# Substitutions in a minibinder against alpha-ribazole-5'-phosphate phosphatase

The binder covers a patch of helices and loops on alpha-ribazole-5'-phosphate phosphatase from Marinobacterium. A tryptophan and several other aromatic residues give this surface a hydrophobic center, bordered by serines and charged side chains. Every structure and binding effect described here comes from computation, with nothing measured.

Target sequence: MSLTLELLRHGETIRGRCYLGRTDAPLNERGWQQMHEGLSQRSADQYDAIISSPRSRCLDFARAWADDDRLSIEPRIAEYDFGEWDGMTGEELYERYPQALSRFWSDPWRYPPPGAESMPAFFTRLESCLDDLKRMYTGRVLLICHGGVICVMRSLIERLPREQLFECMPKHGSLHLFEDIDQ

Starting binder, 93 residues: MELSEKEIDELHSKIAKVIIEAIKEEEEEGKRAMVEGAKEILLEIKGVKDNKKIARELYRSLANAVHFNQLEGWEDALEEIKEIIDELFPGEP

Computed backbone of the complex, before any changes:
């Protein structure tokens, strides 16, 4: 009795290299192609549930790809809230906060962006979602979500040290498989 | 010799600069610039107390910056930097 979880990272957006949390940016043309390619070996009817982040970069694709009766929206799998850095480019952040930017890169648990969600809070909401999925499903579930979300889910499932959280940041449109998730 | 928190902040400022400058270059030149820039920073701490711990902190910053800037194919440059750290600071972290 086990859950199989597949996580798809959204494709590229019209905003390019921005720190996107709450800012709702739609997919660009390449982003749509990336997500279709990520699911090229899948069809919607293979999943017991298809669950999307509420952000347009996830939900727009999910609505186009999935049958409406299998699709649900899950706020807990929205991306990390970058607080005051939301919508800023790395270049803008370097110009204003070079030490803070590198500190965040080195240890986001200790050095979150100002006004951002704490890492414990981010982990807690994703763990709550994962626990619910384990209780609700014994089959195959697709999450359409974000890079940070996939990193945290991998860390929870594989019990990774926090220092490794972003070492395997997923590529846009990539699909990540976790089989036989224990209850 | 111990570094103050202000001195460690300066190293972080240099790391941020290395990445932001490297991504403005063509891919192969950017990778080379990142490796050489990282090496210069790591050499600055060679005689410093806890230098391998500091080096790992700076490496995490570089590695995560590569991922946050979506630089596909830069993993070999990151591995080269990791090898430089192991050569400059043999022993346990």
């Amino acid at each position: 009795m086990s859950l199989t979880l597949e996580l798809l990272r959204h494709g590229e957006t019209i905003r390019g290299r921005c720190y996107l949390g709450r800012t709702d940016a739609p997919l660009n043309e390449r982003g749509w192609q990336q997500m279709h390619e990520g699911l090229s070996q899948r069809s919607a009817d293979q999943y017991d549930a298809i669950i999307s982040s509420p952000r347009s970069r996830c939900l727009d694709f999910a609505r186009a790809w999935a049958d409406d009766d299998r699709l649900s929206i899950e706020p807990r799998i929205a991306e990390y809230d970058f607080g005051e850095w939301d919508g800023m480019t790395g270049e803008e952040l370097y110009e204003r906060y070079p030490q803070a930017l590198s500190r965040f890169w080195s240890d986001p648990w200790r050095y979150p962006p100002p006004g951002a969600e704490s890492m414990p809070a981010f982990f807690t909401r994703l763990e709550s979602c994962l626990d619910d999925l384990k209780r609700m499903y014994t089959g195959r579930v697709l999450l359409i979500c974000h890079g940070g979300v996939i990193c945290v889910m991998r860390s929870l499932i594989e019990r990774l040290p926090r220092e490794q959280l972003f070492e395997c940041m997923p590529k846009h449109g990539s699909l990540h498989l976790f089989e036989d998730i224990d209850q | 010799m111990e570094l103050s928190e202000k001195e460690i902040d300066e190293l972080h400022s240099k790391i941020a600069k290395v990445i932001i400058e490297a991504i403005k270059e063509e891919e192969e030149e950017g990778k080379r610039a990142m490796v050489e820039g990282a090496k210069e920073i790591l050499l600055e701490i060679k005689g410093v107390k806890d230098n391998k711990k500091i080096a790992r902190e700076l490496y995490r910053s570089l590695a995560n910056a590569v991922h946050f800037n979506q630089l596909e194919g830069w993993e070999d440059a990151l591995e080269e930097i990791k090898e430089i750290i192991d050569e400059l600071f043999p022993g346990e972290p």

Binder helix 1 runs along target Glu91, Tyr94, Gln99, Ser102 and Arg103. Helix 3 crosses target Trp105 and sets binder Phe68 among target Tyr19, Phe82, Phe104 and Phe166, and the following loop reaches target Lys171 and His172. Each design is made from and compared with the template, meaning the best binder so far.

## Design 1: E5W

Binder Glu5, in helix 1, forms a salt bridge with target Arg103. With tryptophan here, predicted affinity is about the same, and the template stays. The indole lies against target Arg103 and Tyr111, and binder His67 gains contact with target Phe166, so added packing may offset the lost charge pair.

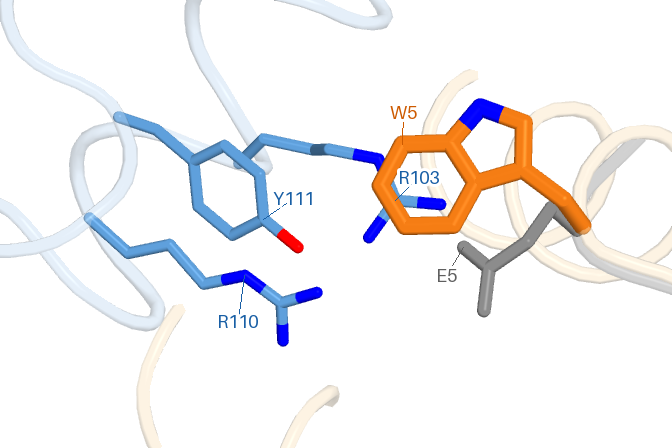
E5W, with the old side chain in gray, the new one in orange, and target Arg103, Arg110 and Tyr111 in blue. These views use one predicted model apiece and draw its polar contacts as dashes; the text follows the consensus of the predictions, so the two can differ.

## Design 2: I15L and E92K

Binder Ile15 in helix 1 grazes target Ser102, while binder Glu92, in the terminal loop, has no lasting partner. The design is about as likely to bind as the template, by the model, and is not kept. Leu15 and Lys92 are as peripheral as the residues they replace, which probably explains the result.

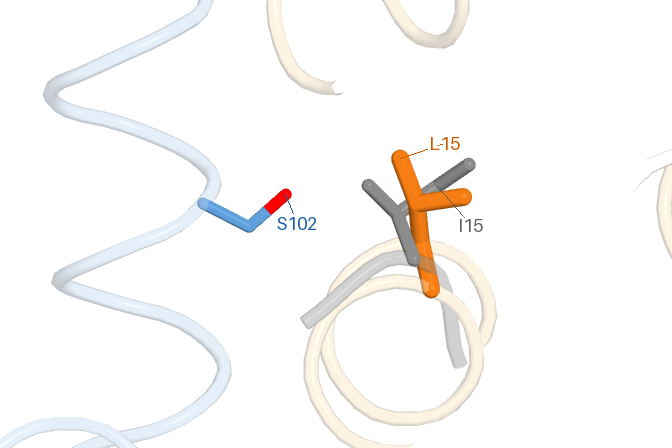
I15L beside target Ser102.

## Design 3: E5L

Leucine replaces binder Glu5, the salt-bridge partner of target Arg103. The substitution is computed to be neutral and is set aside. Leu5 only brushes the arginine, which suggests that the bridge contributes little, as is common for charge pairs exposed to water.

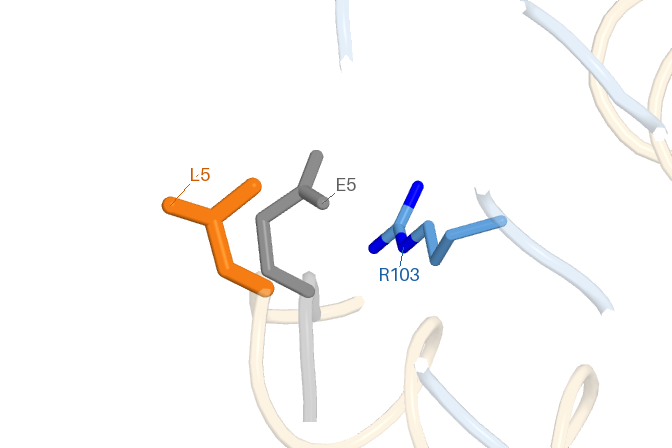
E5L with target Arg103.

## Design 4: K17W and S61A

Binder Lys17 in helix 1 rests on target Tyr94. Binder Ser61 in helix 3 hydrogen-bonds to the side chain and backbone of target Ser102 and touches Trp105 and Ser106. Predicted affinity holds level, leaving the template unchanged. Trp17 finds no stable contact, while Ala61 keeps the packing without the hydrogen bonds. Small size may matter more than the hydroxyl at position 61.

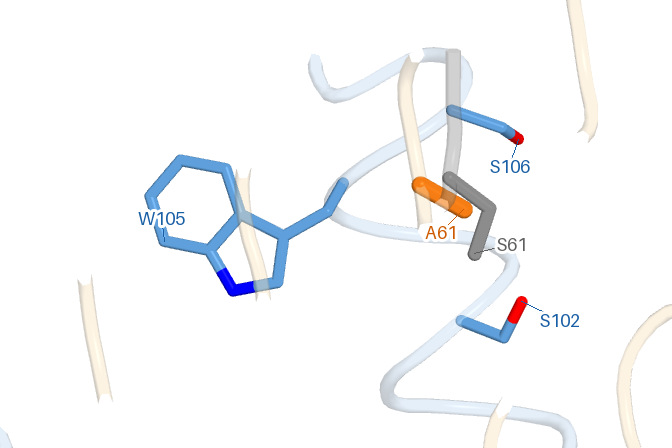
S61A among target Ser102, Trp105 and Ser106.

## Design 5: E57G and R60E

In binder helix 3, Glu57 pairs with target Arg103, and Arg60 hydrogen-bonds to the backbone of target Ser106. Predicted affinity falls, and the pair is dropped. Gly57 makes no lasting contact, Glu60 only skims target Trp105, and binder Glu5 loses its salt bridge. New packing by binder Lys24 and His67 does not make up the difference. Glycine may loosen the helix, or Glu60 may be repelled by target Glu163, but the effects cannot be separated.

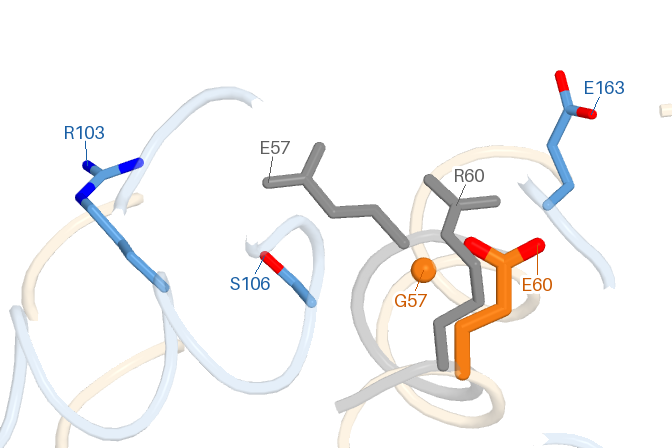
E57G and R60E with target Arg103, Ser106 and Glu163.

## Design 6: N64V and A65Y

Binder Asn64 and Ala65, in helix 3, both sit against target Trp105. Asn64 also hydrogen-bonds to its backbone and touches target Phe166. The design is far less likely to bind, by the model, and is discarded. No reliable bound arrangement emerges, so new contacts cannot be assigned. Valine cannot supply the side-chain hydrogen bond and tyrosine may not fit in alanine's space, and either could be responsible.

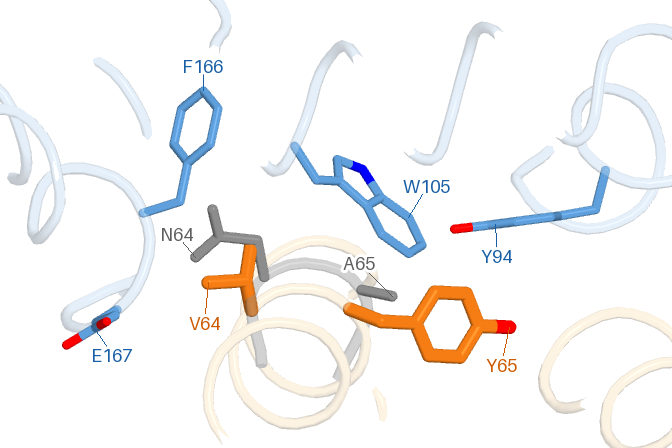
N64V and A65Y with target Tyr94, Trp105, Phe166 and Glu167.

## Design 7: E5N and K17Q

Neutral amides replace binder Glu5, which pairs with target Arg103, and binder Lys17, which leans on target Tyr94. Predicted affinity hardly moves, and the template stands. Asn5 scarcely reaches the arginine, Gln17 has no steady partner, and binder Ile20 loses contact with target Glu91. These interactions appear dispensable.

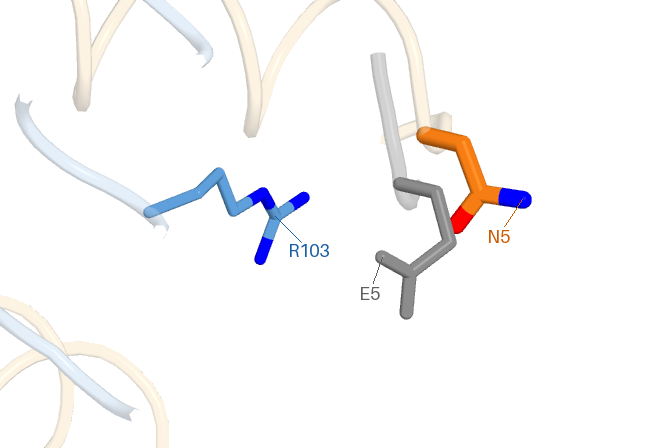
E5N near target Arg103.

## Design 8: I19Y and K24L

In binder helix 1, Ile19 lies against target Trp105 and Lys24 forms a salt bridge with target Glu91. Predicted affinity rises sharply, and this design becomes the template.

Binder Tyr19 has no persistent target contact, and Leu24 only grazes Glu91, so the local contacts do not explain the gain. Farther away, binder His67 now meets target Phe166, and binder Gln70 hydrogen-bonds to the backbone of target Pro170. The pair may help the binder's helices settle on the surface, though neither substitution can be credited alone.

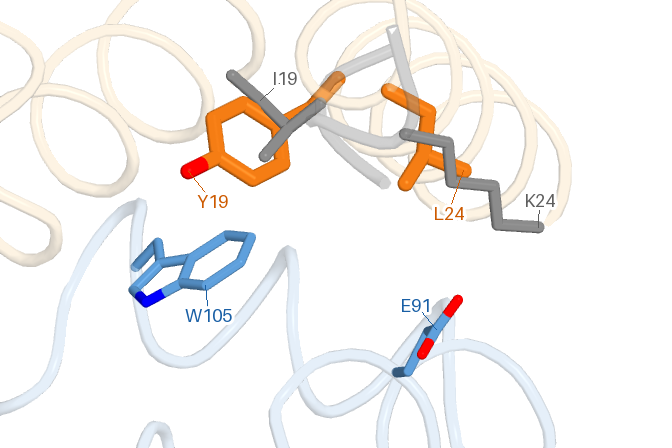
I19Y and K24L with target Glu91 and Trp105.

## Design 9: K17V

In the new template, binder Lys17 no longer holds a steady contact with the target. Valine is computed to be neutral here and is not adopted. It also makes no lasting contact, consistent with a position that contributes little to the interface.

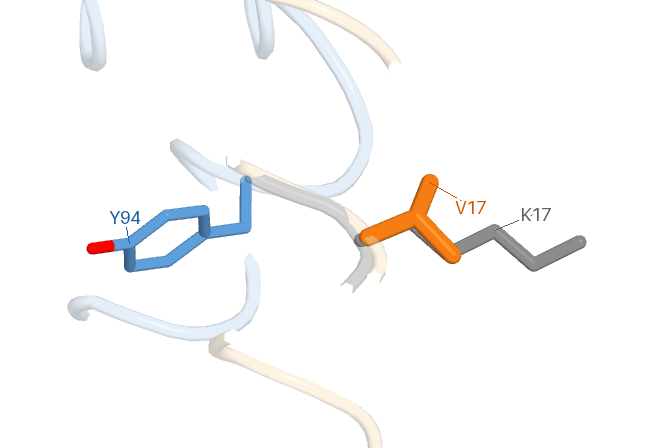
K17V with target Tyr94.

## Design 10: H12F

Binder His12, in helix 1, hydrogen-bonds to target Ser102 and nestles against Ser102 and Arg103. The substitution is computed to be strongly unfavorable, so histidine stays. Phe12 touches both residues and target Ser106, and binder Arg60 gains contact with target Glu163. The hydrogen bond to Ser102, however, now comes from the binder's backbone. Extra packing apparently cannot replace the polar imidazole in this pose.

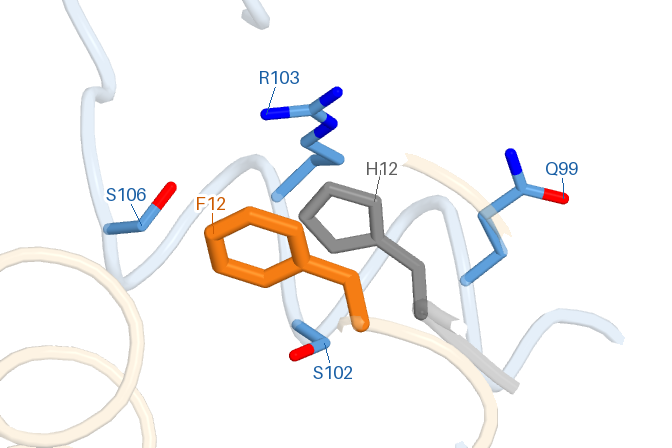
H12F among target Gln99, Ser102, Arg103 and Ser106.

## Design 11: L24H

Binder Leu24 makes only glancing contact with target Glu91. With histidine, the design is about equally likely to bind, by the model, and leucine is retained. His24 is just as loosely engaged, suggesting that leucine itself is not essential here.

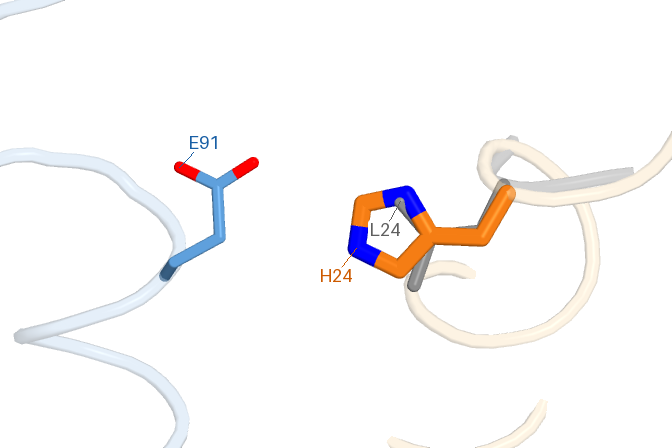
L24H beside target Glu91.

## Design 12: H12F and V48T

Binder His12, hydrogen-bonded to target Ser102 and touching Arg103, changes together with binder Val48, a loop residue without a target partner. Predicted affinity falls, and neither substitution is kept. Phe12 again bonds to Ser102 through its backbone, Thr48 stays off the interface, and binder Ser61 loses its packing against Ser102. The missing imidazole is the likely cause, although the contacts do not clearly explain why the fall is milder than with H12F alone.

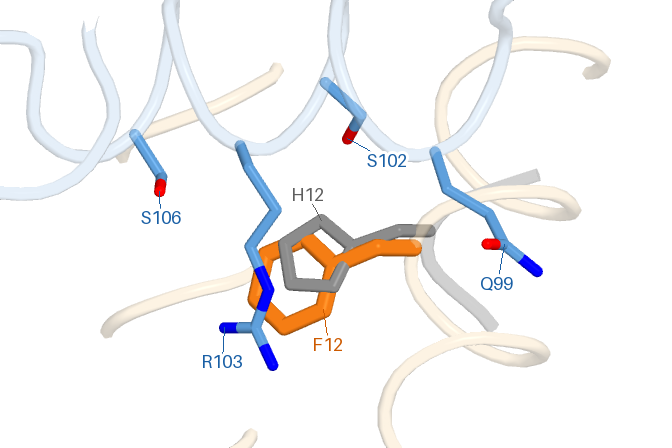
H12F with target Gln99, Ser102, Arg103 and Ser106.

## Design 13: E72Y

Binder Glu72, in the loop after helix 3, forms a salt bridge with target Lys171 in this template. Tyrosine leaves predicted affinity essentially unchanged and is not carried forward. Its ring lies along the lysine, perhaps trading charge attraction for comparable packing.

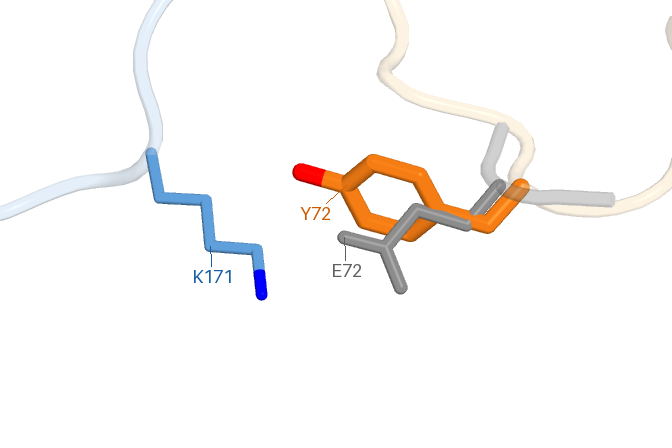
E72Y next to target Lys171.

## Design 14: R60K

Binder Arg60 touches target Ser106 and hydrogen-bonds to its backbone. The substitution is computed to make little difference, and arginine remains. Lys60 keeps the contact without the hydrogen bond, so a long, positive side chain may be sufficient near the acidic target residues Asp107 and Glu163.

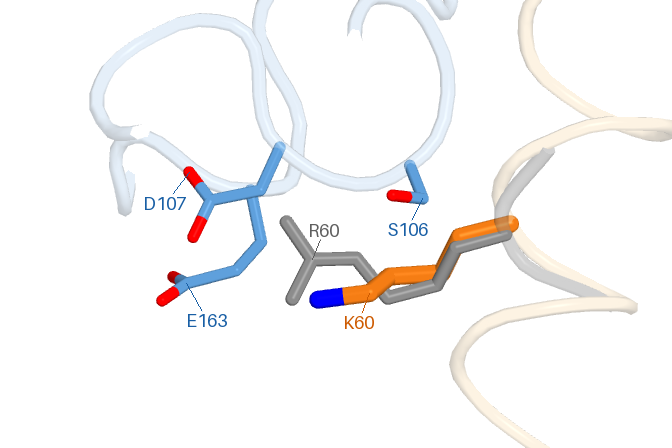
R60K with target Ser106, Asp107 and Glu163.

## Design 15: S61F

Binder Ser61 sits against target Ser102, hydrogen-bonding to its side chain and backbone. With phenylalanine, predicted affinity falls steeply, and the template is retained. Phe61 contacts target Ser102 and Trp105 without those bonds, and binder His67 loses touch with target Glu167. Alanine also lacks the hydroxyl yet is tolerated in design 4, so crowding by the ring is the likelier cause.

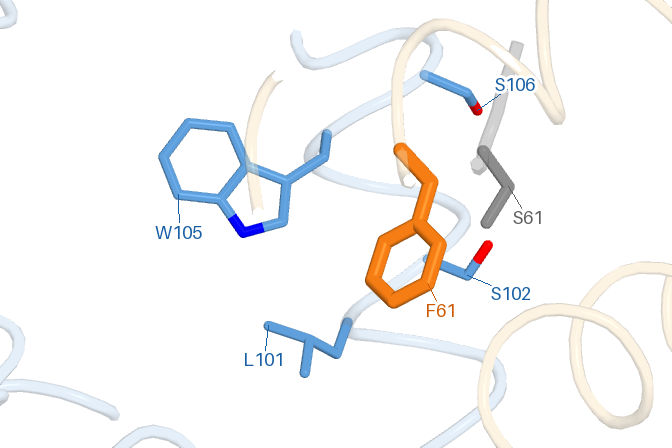
S61F among target Leu101, Ser102, Trp105 and Ser106.

## Design 16: E57D and R60K

Binder Glu57 now only brushes target Arg103 and Ser106, while binder Arg60 bonds to the Ser106 backbone. By the model, the design is no more or less likely to bind, and it is set aside. Asp57 skims Ser106 and Lys60 rests against it. Unlike design 5, this pair preserves both charges and avoids glycine, which may be why it is tolerated.

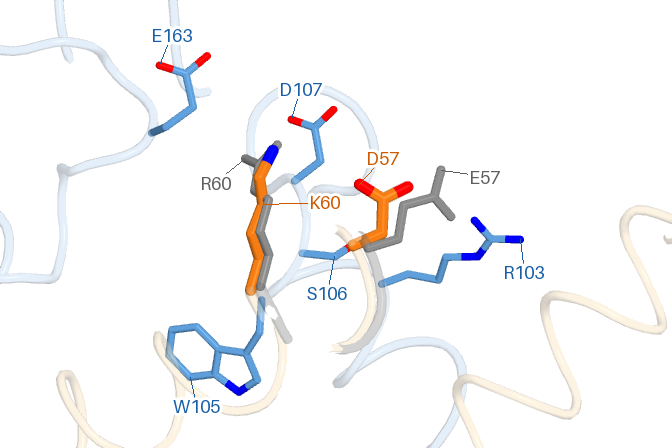
E57D and R60K with target Arg103, Trp105, Ser106, Asp107 and Glu163.

## Design 17: D9I

Binder Asp9, in helix 1, touches target Gln99 and forms a salt bridge with target Arg103. The substitution is computed to be favorable, and the design becomes the template.

Ile9 hardly reaches Arg103, and the binder shifts on the surface. Binder Glu5 loses its bridge to that arginine, binder His12 leaves target Ser102 for Ser106, and binder Ala16 settles against target Ser102 and Trp105. Releasing the charge pairs may let helix 1 move toward the tryptophan, since isoleucine adds little direct contact.

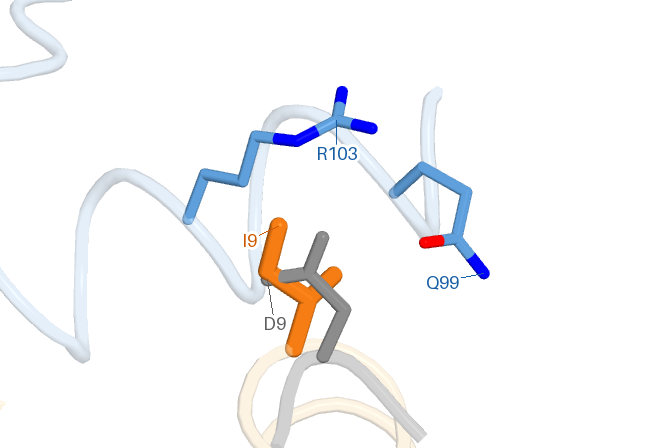
D9I with target Gln99 and Arg103, the old binder overlaid on the new pose.

## I19Y, K24L and D9I together

The best design overall carries these three substitutions and is far more likely to bind than the starting binder, by the model.

Final sequence: MELSEKEIIELHSKIAKVYIEAILEEEEEGKRAMVEGAKEILLEIKGVKDNKKIARELYRSLANAVHFNQLEGWEDALEEIKEIIDELFPGEP

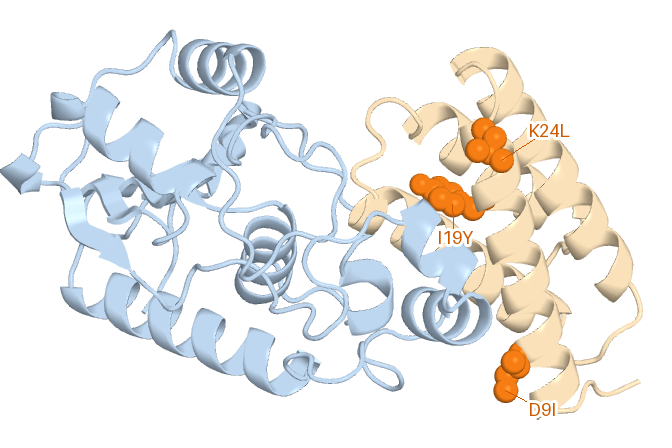
The whole final complex, with the target in pale blue, the binder in pale orange, and the D9I, I19Y and K24L side chains as orange spheres.

## What the predictions favor on this target

The final interface is predicted with confidence and centers on target Trp105, which is surrounded by binder Ala16, Tyr19, Ile20, Asn64 and Ala65. Binder Phe68 sits among target Tyr19, Phe82, Phe104, Pro108 and Phe166. Beside it, binder Asn69 hydrogen-bonds to target Tyr19, and binder Gln70 and Glu72 make polar contacts with target Arg9 and His172. This suggests nonpolar side chains at binder positions 16 and 20, an aromatic at 68 and hydrogen-bonding groups at 69 and 70, although no substitution tests those five positions.

The predictions favor a small residue at binder position 61, and keeping Asn64 with Ala65 against the tryptophan. They prefer histidine to phenylalanine at 12, at least before the pose shifts, and accept either arginine or lysine at 60. They also favor isoleucine over aspartate at 9, and tyrosine at 19 combined with leucine or histidine at 24. Binder positions 5, 17 and 72 tolerate changes in chemistry, and individual salt bridges at the rim appear expendable.

The changes to avoid, by the model, are phenylalanine at 12 or 61, N64V with A65Y, and E57G with R60E. This surface seems to reward a close fit around its tryptophan, with little room for large rings at the binder's small helix 3 positions.